Substitutions in an antibody Fv against a bacterial AsnC/Lrp domain

An arginine on one helix of the target faces a cluster of charged antibody side chains. The target is the ligand-binding domain-containing protein of a bacterial AsnC/Lrp transcription regulator, and the binder is an antibody Fv. All structures and outcomes here are computed, and none has been checked by experiment.

Target sequence: MKAYILIKIRPGEIREVVKQLRRVDSILEANMTFGPYDAVAVVEAENVNQMGRIIASEIQPIPGVLETTTCLALED

Starting Fv: VH: QVQLQQSGAEVMKPGASVKISCKGTGYTLSRYNIEWVKQRPGHGLERIGEIDPVRGYINYNEKFRGKATFTADKSSKTAYMQLSSLTSEDSAVYYCARRLNHFFAMAYWGQGTSVTVSS VL: DVLMTQTPLSLPVSLGDQASISCRSSQSFSEEAALLYFEWYLQKPGQSPKLLIYKASNRFSGVPDRFSGSGSGTDFTLKISRVEAEDLGVYYCFQDYLDPTTFGGGTKLEIK

Heavy- and light-chain residues carry the prefixes H: and L:, target residues carry none, and numbering is sequential along each chain. The arginine is R23, which initially forms salt bridges with H:E35, H:E50 and L:D96. Each variant is built on and compared with the parent, the best design up to that point.

The H:R55F variant is predicted to bind the target far worse. In the parent, this CDR-H2 arginine hydrogen bonds to the backbone of R22 and I27, whereas the variant cannot be placed reliably on the target. Phenylalanine has no side-chain donor to offer backbone carbonyls, a likely reason for the loss.

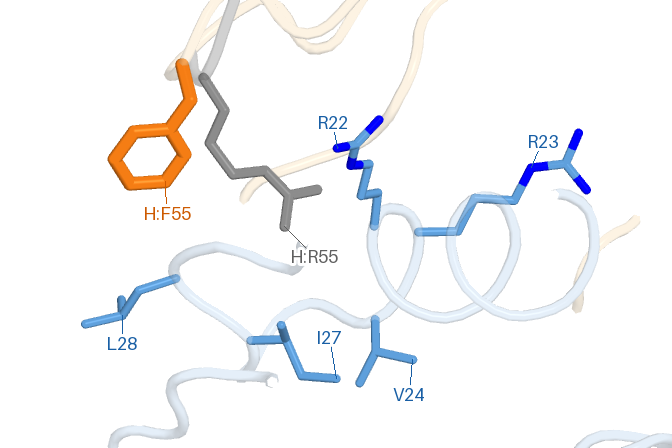
H:R55F near R22, I27 and L28, with the old side chain in gray, the new one in orange and target residues in blue. The close-ups each come from a single predicted structure, whose polar contacts are dashed; the text follows the consensus of the predictions, so the two can differ.

If we introduce H:S30W and H:H102Y, the prediction is looser binding. H:S30 in CDR-H1 only grazes D25, while H:H102 in CDR-H3 rests against R23 and V24. The variant has no dependable binding geometry. Either larger ring could crowd the site, but their effects cannot be separated.

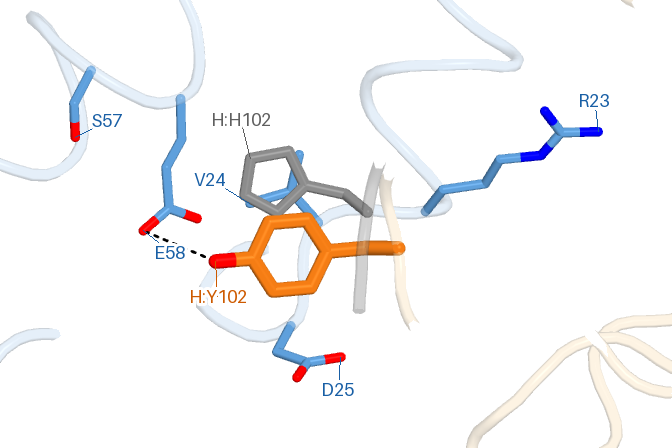
H:H102Y beside R23, V24 and D25.

The variant with H:D52H and L:L98Y is predicted to be better able to bind the target. H:D52 in CDR-H2 just reaches R22, and histidine also brushes D25. In CDR-L3, tyrosine trades the leucine's packing on E16 for glancing contact with E16 and K19. H:R55 shifts a backbone hydrogen bond from R22 to D25, and L:D99 loses its salt bridge to K19. Removing a negative charge near D25 may help, although neither substitution is tested alone. This variant becomes the parent.

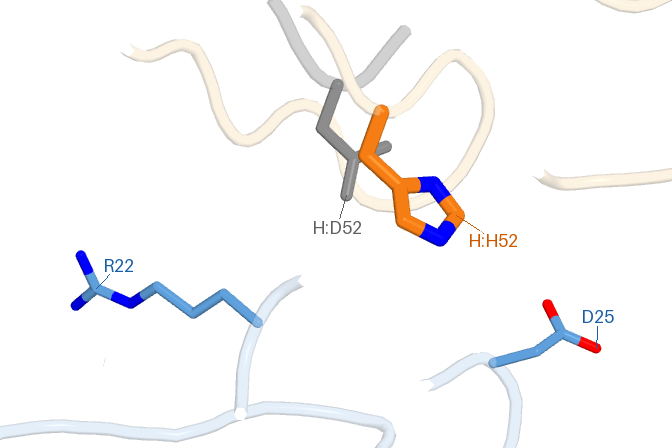
H:D52H with R22 and D25.

As far as predicted binding goes, H:R31H is roughly neutral. The CDR-H1 arginine packs on D25 and forms a salt bridge with it. Histidine keeps the packing and makes a hydrogen bond instead, while L:D99 gains a salt bridge to R15. A full positive charge seems unnecessary here, and the parent is retained.

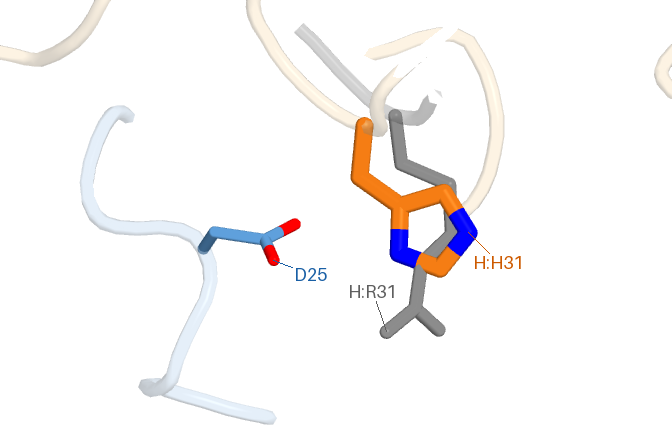
H:R31H next to D25.

If H:R55I and L:L36N are introduced, the computed verdict is severe impairment. H:R55 had been bonding to the backbone of D25 and I27 and lying against L28, and L:L36 in CDR-L1 had been packing on P63. No credible complex emerges. Isoleucine, like phenylalanine, cannot make the arginine's hydrogen bonds, but placing polar asparagine against the proline may also contribute.

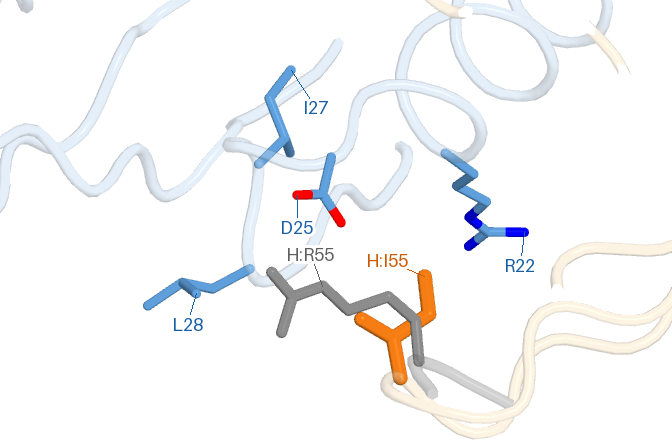
H:R55I, laid onto the parent's pose, near R22, D25, I27 and L28.

The variant with H:R31S and H:Y57F is predicted to bind about as well as the parent, which stays in place. Serine replaces the salt bridge and packing at D25 with a hydrogen bond. In CDR-H2, phenylalanine lacks the tyrosine's bond to the A30 backbone, but it still packs on R22 and adds E29. Elsewhere, L:Y97 gains packing on E13. Both the charge and the tyrosine hydroxyl appear dispensable, at least in combination.

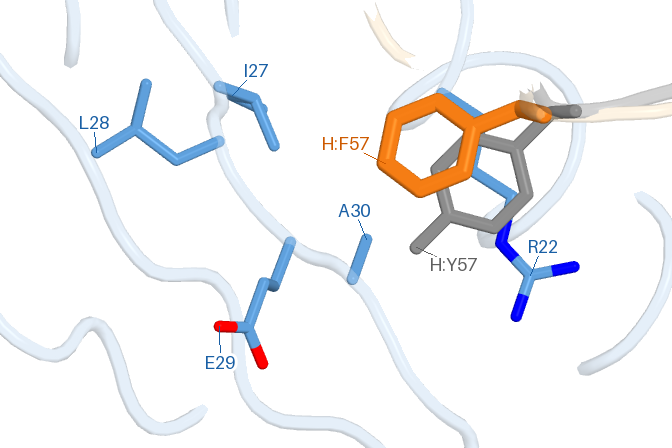
H:Y57F among R22, E29 and A30.

With H:F103H, the modelled result is tighter binding. This CDR-H3 phenylalanine packs on E58 and I62. Histidine preserves both contacts and adds a hydrogen bond to the E58 backbone, so the gain plausibly comes from a more polar side chain beside a partly polar surface. The substitution is carried forward.

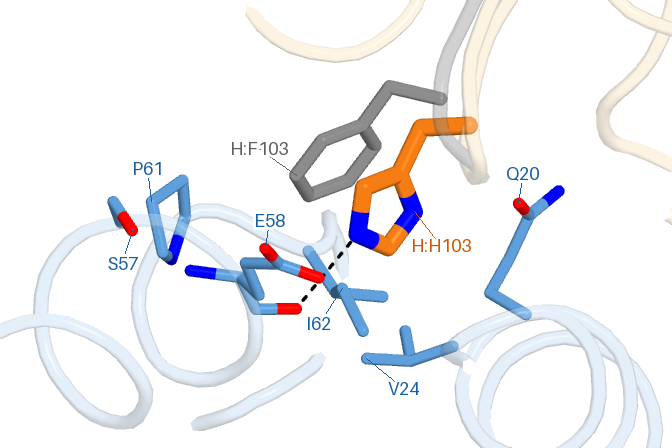
H:F103H beside E58 and I62.

Together, H:E50G and H:H103Q are predicted to leave the Fv far less able to bind. Glycine removes the CDR-H2 salt bridge to R23, and glutamine replaces the ring that lay against E58 and I62. The variant finds no well-defined position on the target. Losing a counter-charge for R23 is a plausible cause, particularly with the positive H:R47 and H:R99 nearby, but it is not isolated.

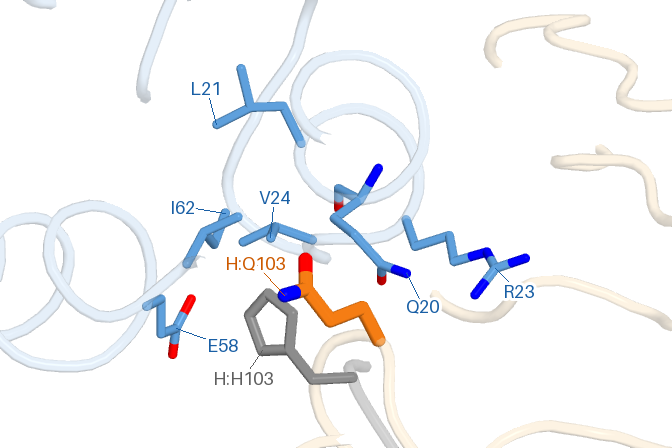
H:H103Q near Q20, E58 and I62.

For predicted binding, the pairing of H:N33W and L:S30P is strongly detrimental. H:N33 in CDR-H1 packs on R23, while L:S30 in CDR-L1 has no consistent target contact. The modelled complex is too uncertain to show new contacts. Tryptophan could crowd R23, or proline could reshape the light-chain loop that meets P63.

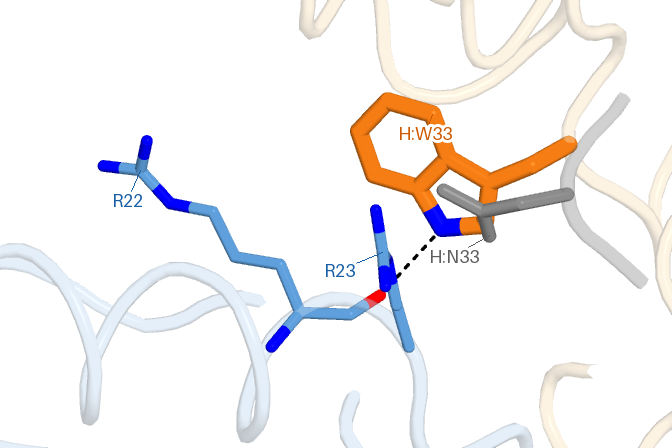
H:N33W against R22 and R23.

If H:N33W is introduced with L:Y97W, the computed verdict is impairment. Here the heavy-chain tryptophan packs on R22 and R23 and bonds to the R22 backbone, so its bulk alone does not prevent a complex. In CDR-L3, L:Y97 had hydrogen bonded to E13 and the P63 backbone. Tryptophan loses those bonds and the packing on E13, while keeping contact with E16 and P63 and reaching Q20 and I62. It and L:D96 gain backbone bonds to K19, but H:H102 leaves V24 and H:H103 stops packing on E58. The added bulk may displace CDR-H3, with either ring potentially responsible.

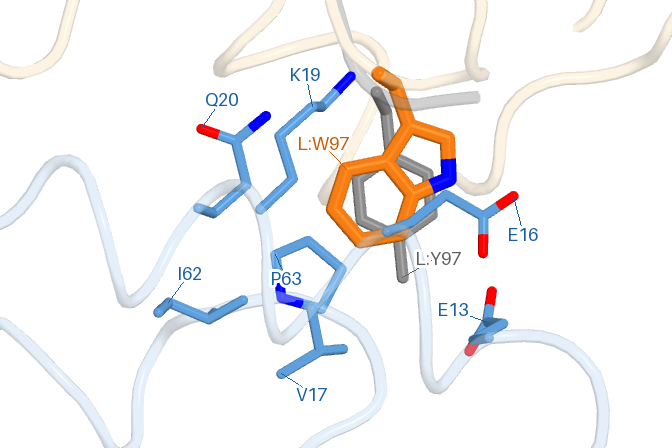
L:Y97W among E13, E16, Q20, I62 and P63.

The L:D96Q variant binds far worse in the prediction. This CDR-L3 aspartate forms a salt bridge with R23 and hydrogen bonds to Q20 through its own backbone. With glutamine, no convincing complex forms. The replacement is polar but longer and uncharged, which suggests that R23 needs a short acidic partner here.

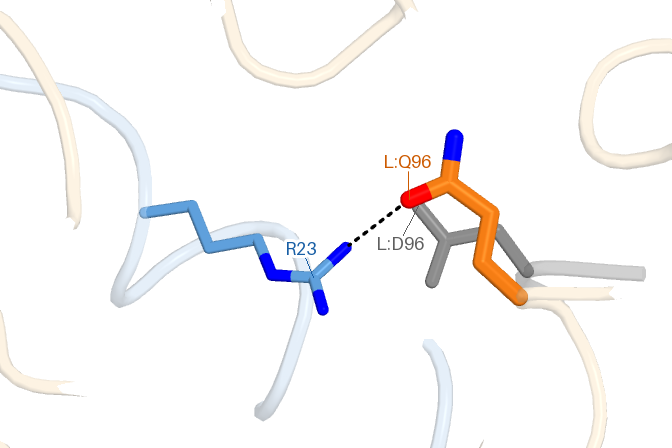
L:D96Q facing R23.

If we introduce H:Y57L and H:H103N, we see tighter predicted binding. Leucine gives up the tyrosine's bond to the A30 backbone, but extends its packing from R22 and E29 to I27 and L28. Asparagine abandons E58 and I62 and only skims Q20, so the histidine's hydrogen bond is not essential. H:H52 now packs on and hydrogen bonds to D25, and H:E50 packs on R23. A compact nonpolar side chain may let CDR-H2 settle closer, though the credit cannot be divided between the substitutions. Both enter the parent.

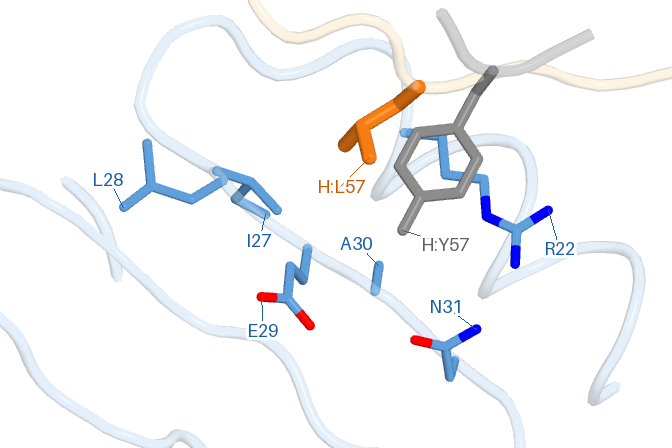
H:Y57L against R22, I27, L28 and E29.

The L:D99T variant is expected to be about as able to bind as the parent, and is not adopted. Threonine keeps this CDR-L3 position's packing on R15 and its backbone hydrogen bond to E16, although both it and L:Y97 stop packing on E16. The aspartate forms no salt bridge in this parent, which may explain why its charge is expendable.

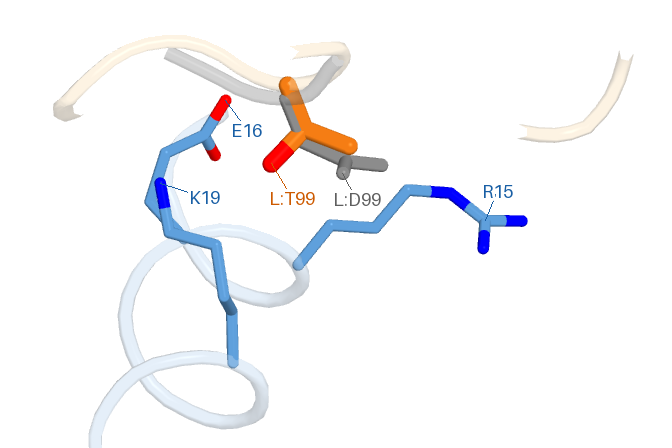
L:D99T near R15, E16 and K19.

As far as computed binding goes, H:I58W is highly detrimental. This CDR-H2 residue hydrogen bonds to R22 through its own backbone both before and after the substitution, so the contacts do not explain the result. The large ring might disturb the packing of the Fv itself.

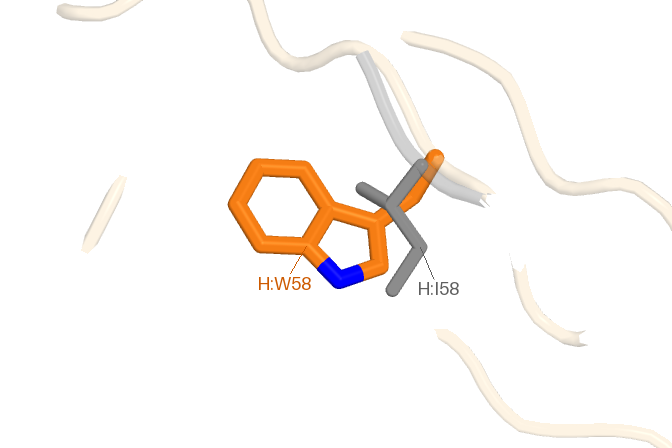
H:I58W, with no target residue close enough to be drawn.

If H:L57Y and L:E32N are introduced, the predicted verdict is impairment. Tyrosine recovers the bond to A30 but loses the leucine's packing on I27 and L28, and asparagine in CDR-L1 loses the glutamate's contact with P63. H:N33 and H:E50 stop packing on R23, and H:H52 loses its bond to D25. Salt bridges from H:E35 to R23 and L:D99 to K19, and a bond from H:R55 to the I27 backbone, apparently do not compensate. The result fits a preference for leucine, but L:E32N may share responsibility.

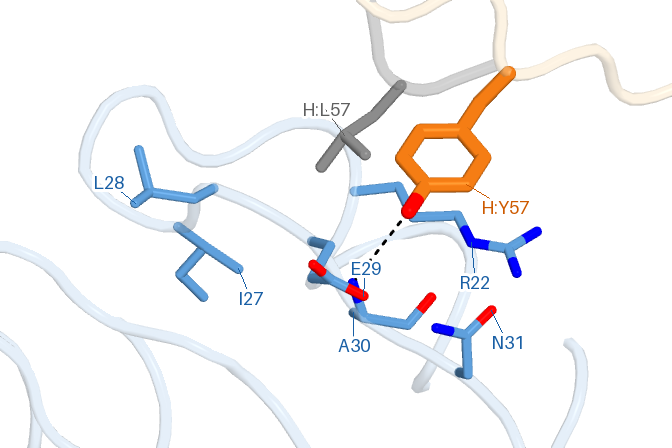
H:L57Y near R22, I27, L28, E29 and A30.

The best design overall carries H:D52H, H:Y57L, H:F103N (reached by way of histidine) and L:L98Y. It is predicted to bind far better than the starting Fv, with moderate confidence in the modelled interface.

Final Fv: VH: QVQLQQSGAEVMKPGASVKISCKGTGYTLSRYNIEWVKQRPGHGLERIGEIHPVRGLINYNEKFRGKATFTADKSSKTAYMQLSSLTSEDSAVYYCARRLNHNFAMAYWGQGTSVTVSS VL: DVLMTQTPLSLPVSLGDQASISCRSSQSFSEEAALLYFEWYLQKPGQSPKLLIYKASNRFSGVPDRFSGSGSGTDFTLKISRVEAEDLGVYYCFQDYYDPTTFGGGTKLEIK

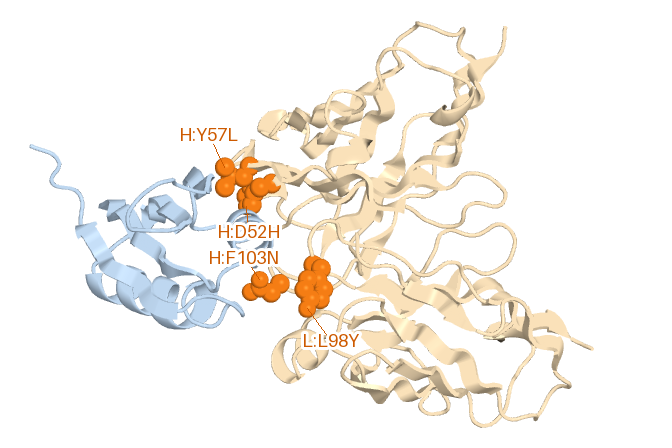
The final complex, with the target in pale blue, the Fv in pale orange and side chains that differ from the start as orange spheres.

Against this target, the predictions favor acidic partners for R23, most clearly L:D96 and probably H:E50, along with arginine at H:55, which bonds to the D25 backbone and pairs with E44 in the final design. They favor histidine at H:52 beside D25, leucine at H:57 against I27 and L28, and retention of L:Y97 by E13 and L:E32 and L:L36 on P63, although these preferences all rest on paired substitutions. H:103 does well with histidine or asparagine, while H:31 and L:99 tolerate uncharged polar residues. The changes to avoid are neutralizing the partners of R23, placing a hydrophobic side chain at H:55 and putting tryptophan at H:58. Larger rings at H:30, H:33, H:102 and L:97 also warrant caution, since every variant containing one is predicted to bind worse.